Biochemist: What surface does this nanobody cover on its target, the protein component of Anaplasma ribonuclease P?

The target sequence: MRLRGVVTLKKRREFSHARFSGRSASSGGLLLQAVEDPAGPSGSAGLVRVGFTVSKKSGNSVVRNRIRRRLRVVAQDVISASAARGFCYVFVSSSRLSYAKVSDLRSSLVSCLKRLKLYTPASD

The starting nanobody: QVQLVESGGGLVQAGGSLRLSCAASRRGSDFFAVAWFRQAPGKEREFVAKIIIEFDLITYGDSVKGRFTISRDNAEYLVYLQMDSLKPEDTAVYYCAAEDSSRSYEYNNDLDYWGQGTQVTVSS

Backbone model:
């Protein structure tokens, strides 16, 4: 439910904003959408905002829940540490993610961030 | 070089329906995204609808939301635009456009291929 190090998007309008006004990249069956956060990089106490879209075409409820859980793990690990601030990120699944391990998703996410020029790993 | 061909345009009375089709000149073309745009005389080109193929992610312009439906026939490699409840302000040349790679891109921009357009005229 709650994610450590990030804030989840709740409103339909926020997802629509990422879709209409954002940029996107895909890798390994993951689509990452990124849009500038209207509240800026200091909004949400400096936490990055994330959303998840796992469609019915991604599988049955068991498969979709597994995809969602794995995406949440990857978001906590990568977005909080290595994604540019001042953006909202939306993770969109495809059916290919039904077979993806957390390590595959992490690699796909890093690839997407690099292609969007939003990959900013911590210097620590 | 891939060419896109629109079909299904014509004259229809207000309240009526039309179905547009977009076909690639090369069968089996694997597009990342397909979109519909329209342009009325003397106006700027307007985004109508887009589908990101692998993710079945569909976006509509505000002026057509709820009335138009974009869909895809995977077996025929065709993308359709079903236009219902047509209004005189829907009168325009409708263009199909496609992106053939999953590169980073902005909404409504950077599509690789464009069709020549099909006329839709809605009489009052």
């Amino acid at each position: 439910m709650r994610l450590r190090g990030v804030v989840t998007l709740k409103k339909r309008r926020e997802f629509s904003h990422a879709r209409f006004s954002g940029r996107s990249a895909s890798s390994g069956g993951l689509l990452l959408q990124a849009v500038e956060d209207p509240a800026g990089p200091s909004g949400s106490a400096g936490l990055v905002r994330v959303g998840f879209t796992v469609s019915k075409k991604s599988g049955n409820s068991v498969v979709r829940n597994r995809i969602r859980r794995r995406l949440r793990v990857v978001a906590q690990d990568v977005i909080s540490a290595s994604a540019a601030r001042g953006f909202c990120y939306v993770f969109v699944s495809s059916s290919r993610l039904s077979y993806a391990k957390v390590s595959d998703l992490r690699s796909s996410l890093v690839s997407c961030l690099k292609r969007l020029k939003l990959y900013t790993p911590a210097s620590d | 070089q891939v060419q896109l061909v629109e079909s299904g345009g014509g004259l229809v009375q207000a309240g009526g329906s039309l179905r547009l089709s977009c076909a690639a000149s090369r069968r089996g073309s694997d597009f990342f995204a397909v979109a519909w745009f329209r342009q009325a005389p003397g106006k700027e080109r307007e985004f109508v609808a887009k589908i990101i193929i692998e993710f079945d992610l569909i976006t509509y312009g505000d002026s057509v939301k709820g009335r138009f439906t974009i869909s895809r026939d995977n077996a025929e490699y065709l993308v359709y635009l079903q236009m219902d409840s047509l209004k005189p302000e829907d009168t325009a040349v409708y263009y199909c456009a496609a992106e053939d790679s999953s590169r980073s891109y902005e909404y409504n921009n950077d599509l690789d291929y464009w069709g020549q357009g099909t006329q839709v005229t809605v009489s009052s």

Structural biologist: It covers several strands and their flanking helices, where hydrophobic patches lie among basic side chains. Binder Phe55 in CDR2 rests on target Ser26, Gly29 to Leu31 and Val92 to Ser94, while binder Glu54 forms a salt bridge with target Arg96. None of these binders has been made or assayed, so all structures and outcomes are predictions. Numbering runs sequentially along each chain, without an antibody scheme.

Biochemist: With that design as the baseline, what does S104L do in CDR3?

Structural biologist: Ser104 grazes target Ser24, Arg115 and Leu116. The mutation is predicted to be damaging. The mutant cannot be placed reliably, so crowding by the larger leucine is only a guess.

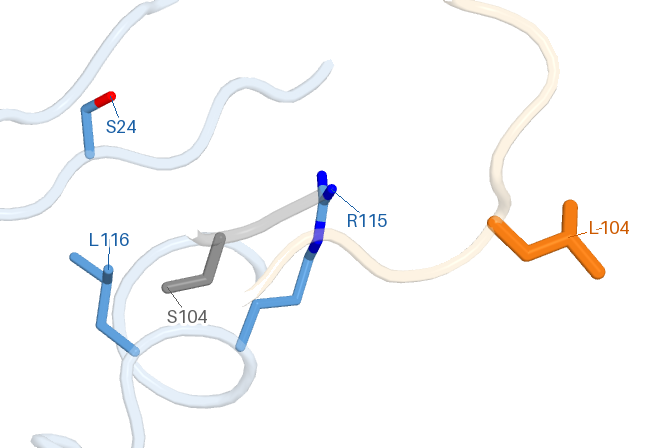
S104L overlaid on the baseline pose, with the old side chain gray, the new one orange, and target Ser24, Arg115 and Leu116 blue. Here and below, any dashes link polar atoms that lie close in one sampled model; some don't hold up in repeat predictions, and the text doesn't count them.

Biochemist: And L57T, in CDR2?

Structural biologist: Leu57 lies against target Arg19. Predicted binding is reduced. No dependable pose emerges, but threonine may be too short and polar to cover the arginine's hydrocarbon stem.

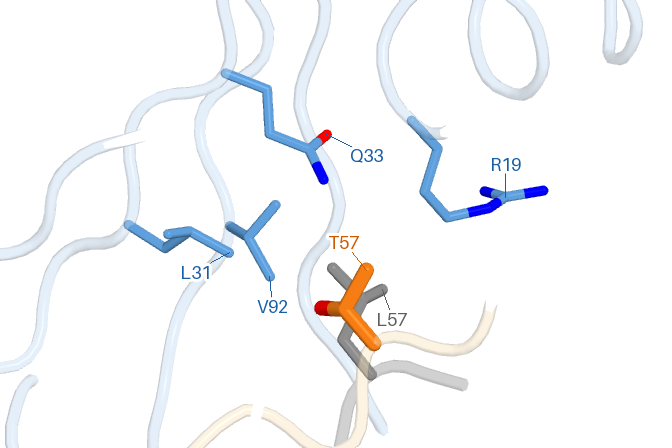
L57T with target Arg19, Leu31, Gln33 and Val92.

Biochemist: What about S102Y in CDR3?

Structural biologist: Ser102 makes a backbone hydrogen bond to target Arg115. The modelled interface deteriorates. The mutant's placement is uncertain, leaving no contacts to explain why.

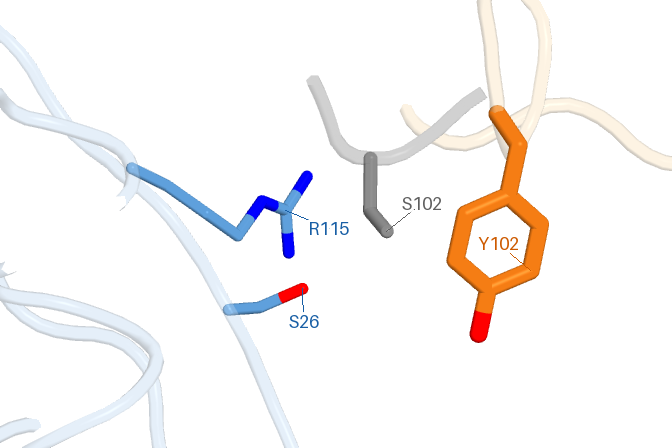
S102Y overlaid on the baseline pose, with target Ser26 and Arg115.

Biochemist: And its neighbour, R103K?

Structural biologist: Arg103 only brushes target Ser24 and Arg115. Lysine is predicted to be tolerated, and the baseline stays. It still skims Ser24, suggesting that either basic residue suits this peripheral position.

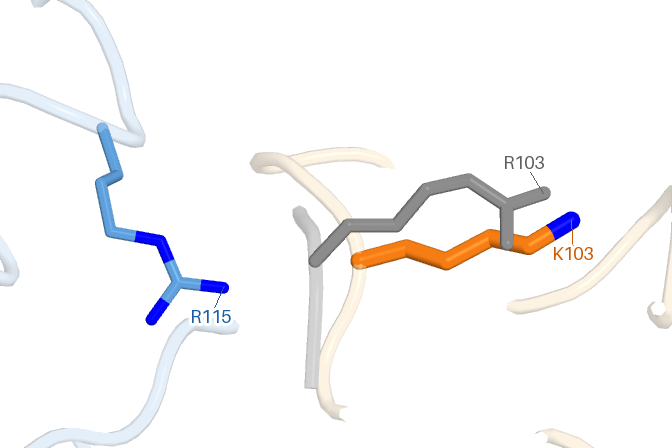
R103K with target Arg115.

Biochemist: What happens with E106W, further along CDR3?

Structural biologist: Glu106 sits against target Arg23. The modelled interface improves greatly, and this mutant becomes the baseline. Trp106 rests on target Ala25 and forms a backbone-to-backbone hydrogen bond with Ser24, while binder Tyr105 gains contacts with target Arg23, Ala25 and Leu116. The indole probably helps seat the loop along the target strand, letting the main chains pair.

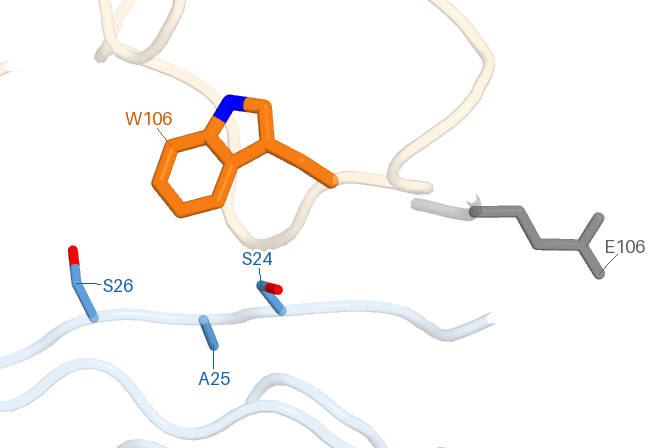
E106W with target Ser24, Ala25 and Ser26, the earlier binder overlaid on the new pose.

Biochemist: How does S104G fare on that background?

Structural biologist: Ser104 now lightly touches target Ala25 and Arg115. Predicted binding is reduced. Gly104 pairs backbones with target Ser26, which binder Trp106 also reaches, and binder Asn108 hydrogen-bonds to the backbone of target Phe20. However, binder Tyr105 loses target Arg23 and Leu116. That loss, or glycine's flexibility, may outweigh the new bonds.

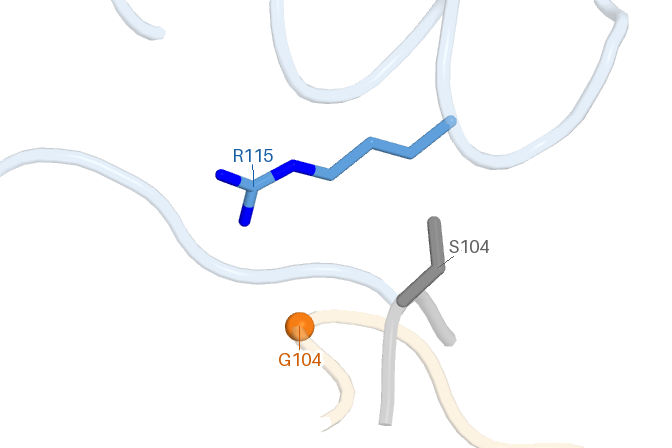
S104G with target Arg115.

Biochemist: What about N108D?

Structural biologist: Asn108 in CDR3 leans on target Phe20. The mutation is predicted to be severely damaging, with no trustworthy pose. Aspartate's side chain cannot donate a hydrogen bond, and its charge may be unwelcome beside an aromatic ring and backbone carbonyls.

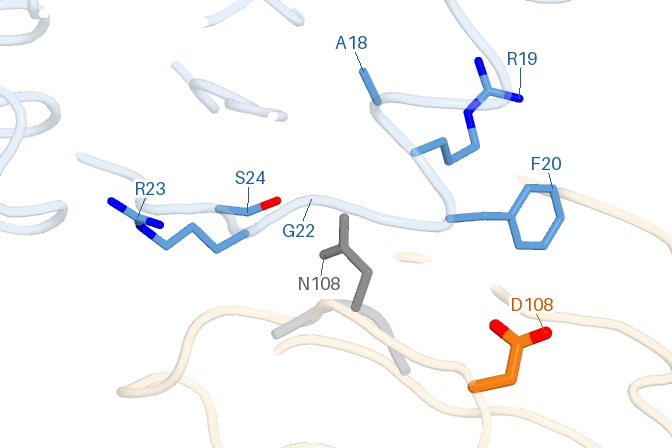
N108D overlaid on the baseline pose, with target residues including Arg19, Phe20 and Arg23.

Biochemist: Back in CDR2, what does T59Y do?

Structural biologist: Thr59 contacts target Arg19 and Phe20. Predicted binding is essentially unchanged, so threonine stays. Tyrosine touches the same pair, and binder Asn108 gains a hydrogen bond to the Phe20 backbone. There seems to be room for a ring but little reward.

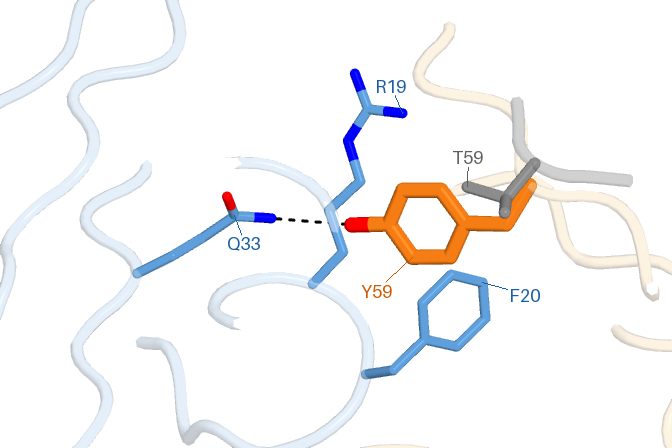
T59Y with target Arg19, Phe20 and Gln33.

Biochemist: And Y107R in CDR3?

Structural biologist: In the baseline, Tyr107 lies against target Arg23. The mutation is predicted to be advantageous and joins E106W in the new baseline. Arg107 merely skims target Gly22 and Arg23, so the contacts do not explain the gain, especially beside a like charge. Perhaps a flexible, well-hydrated side chain fits better here than a ring.

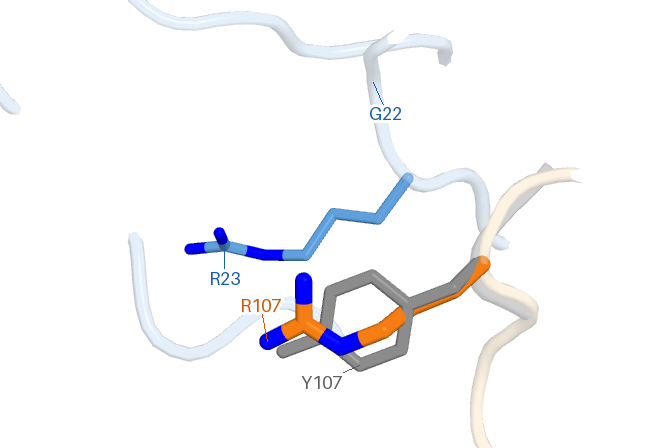
Y107R with target Gly22 and Arg23.

Biochemist: What does S104G do with E106W+Y107R in place?

Structural biologist: Ser104 still grazes target Ala25 and Arg115. Again the modelled interface deteriorates. Glycine makes only glancing contacts with target Ser24 to Ser26 and Arg115, although binder Trp106 gains Ser26. A cost on both backgrounds suggests that glycine loosens the loop.

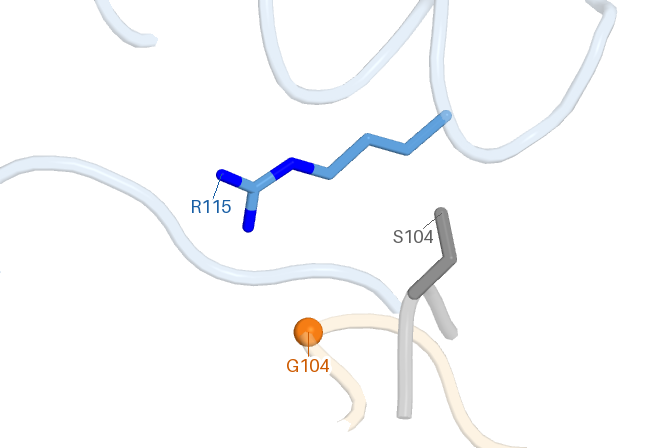
S104G with target Arg115.

Biochemist: And S104W?

Structural biologist: From the same light serine contacts with target Ala25 and Arg115, predicted binding is sharply reduced. Tryptophan does settle against Arg115, but its bulk may disturb the loop. Taken with leucine and glycine, this suggests a need for a small residue without glycine's freedom.

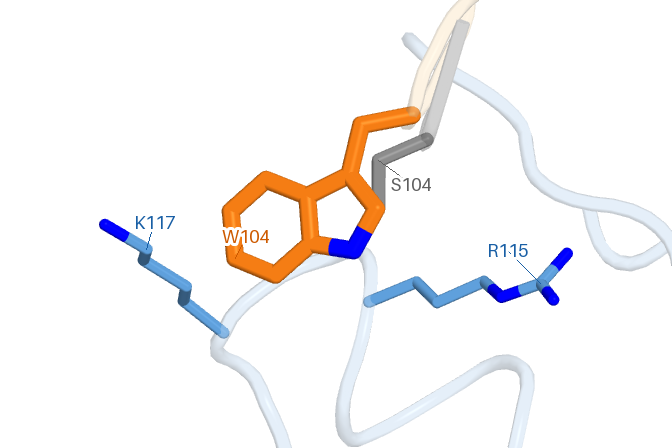
S104W with target Arg115 and Lys117.

Biochemist: How about I58L in CDR2?

Structural biologist: Ile58 scarcely reaches target Arg19. The swap is predicted to be tolerated but is not carried forward. Leu58 makes a backbone hydrogen bond to Arg19, and binder Ile52 meets target Leu31, apparently without net benefit.

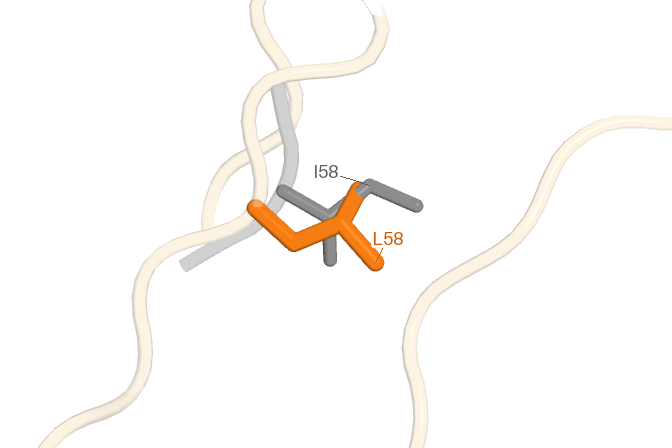
I58L, with no target residue near enough to show.

Biochemist: What does R107W do?

Structural biologist: Arg107 brushes target Gly22 and Arg23. The modelled interface deteriorates badly. Tryptophan presses on both, and binder Glu54 and Trp106 gain contacts with target Ser94 and Ser24 respectively, but binder Thr59 loses target Arg19. A ring here may shift the binder unfavorably, which would fit arginine also outperforming tyrosine.

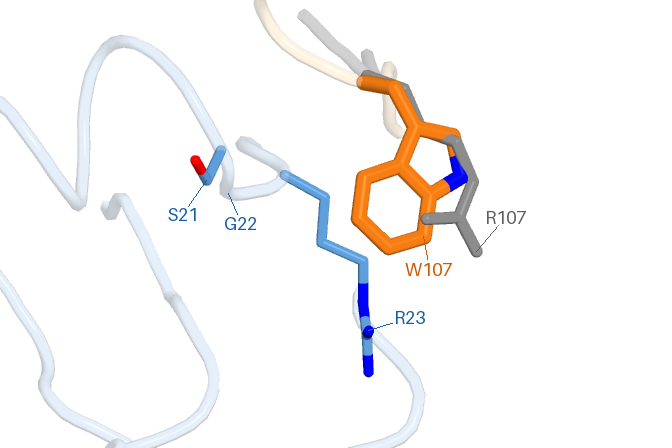
R107W with target Ser21, Gly22 and Arg23.

Biochemist: And D30S, in CDR1?

Structural biologist: Asp30 has no consistent contact with the target. Predicted binding is about the same, and the baseline stands. Serine makes none either, which probably explains the indifference.

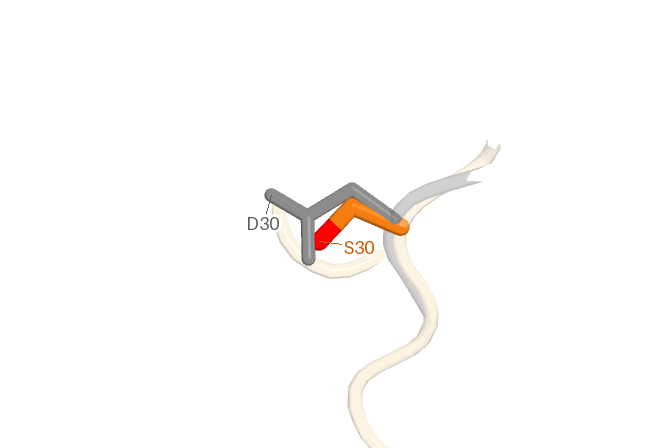
D30S, with no target residue near enough to show.

Biochemist: What happens with W106E?

Structural biologist: Trp106 covers target Ala25 and pairs backbones with Ser24. Restoring glutamate is predicted to be highly damaging. It only grazes target Gly22, while binder Tyr105 loses target Arg23 and picks up Arg115. This supports the idea that tryptophan positions the loop, and that an acid is no substitute even near target arginines.

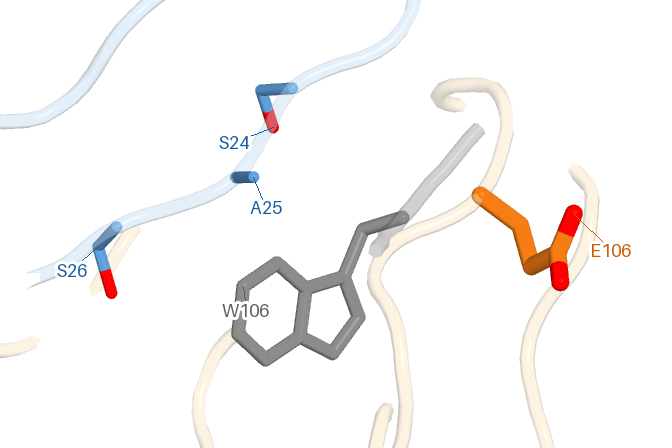
W106E with target Ser24, Ala25 and Ser26.

Biochemist: What about L57P?

Structural biologist: Leu57 still rests on target Arg19. Predicted binding is reduced. Proline contacts target Val92 instead, binder Asp56 meets target Ser55, and the binder's framework Phe47 loses target Phe20. Like threonine, proline may lack the reach to cover Arg19, and it also constrains the backbone.

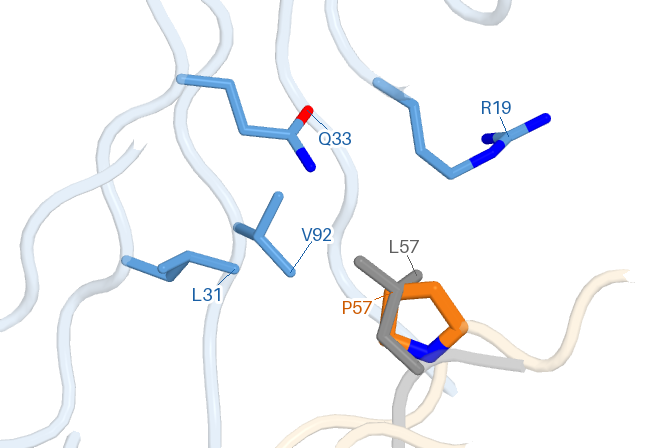
L57P with target Arg19, Leu31, Gln33 and Val92.

Biochemist: And Y105L in CDR3?

Structural biologist: Tyr105 spans target Arg23 and Leu116. The modelled interface deteriorates steeply. Leucine only skims target Arg23 and Ser24, and binder Thr59 loses target Arg19. The longer, flat tyrosine probably bridges strand and helix in a way leucine cannot.

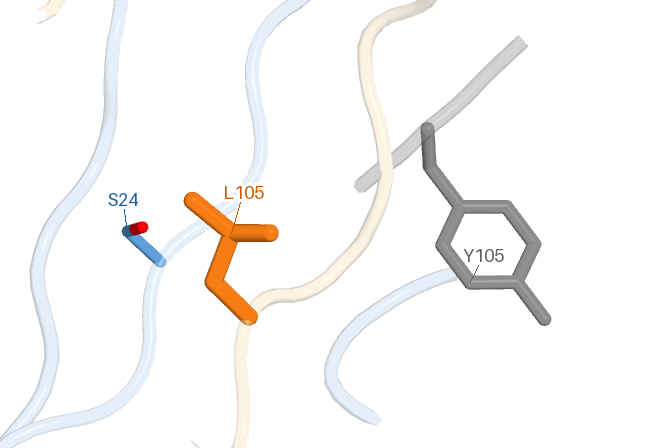
Y105L with target Ser24, the earlier binder overlaid on the new pose.

Biochemist: Which design comes out best overall?

Structural biologist: E106W+Y107R. Its predicted binding is greatly improved over the start, with moderate confidence in the modelled interface.

Its sequence: QVQLVESGGGLVQAGGSLRLSCAASRRGSDFFAVAWFRQAPGKEREFVAKIIIEFDLITYGDSVKGRFTISRDNAEYLVYLQMDSLKPEDTAVYYCAAEDSSRSYWRNNDLDYWGQGTQVTVSS

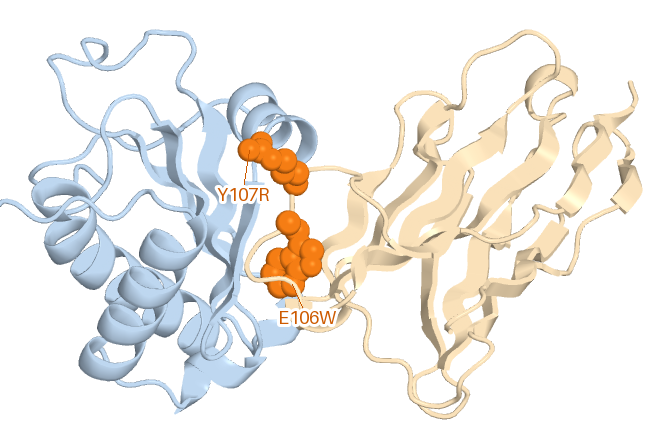
The final complex, with the target pale blue, the binder pale orange and the E106W+Y107R side chains as orange spheres.

Biochemist: So what does this target want from a binder?

Structural biologist: In CDR3, the predictions favor an aromatic pair: Trp106 on target Ala25, with its backbone bonded to Ser24, and Tyr105 across target Arg23 and Leu116. Around them they favor serines at 102 and 104, arginine over a ring at 107, and neutral Asn108 against target Phe20.

In CDR2, they favor leucine at 57 against target Arg19, while 59 accepts threonine or tyrosine. Binder Phe55 covers the patch around target Leu31 and Val92, binder Phe32 and Phe47 meet target Leu31 and Phe20, and binder Glu54 and Asp56 form salt bridges with target Arg96 and Lys57. No mutant probes those positions, so their value is inferred from contacts alone.

The predictions argue against bulk at 102 or 104, glycine at 104, leucine at 105, acids at 106 or 108, and threonine or proline at 57. Extra contacts alone are a poor guide, since several mutants gain them while predicted binding falls.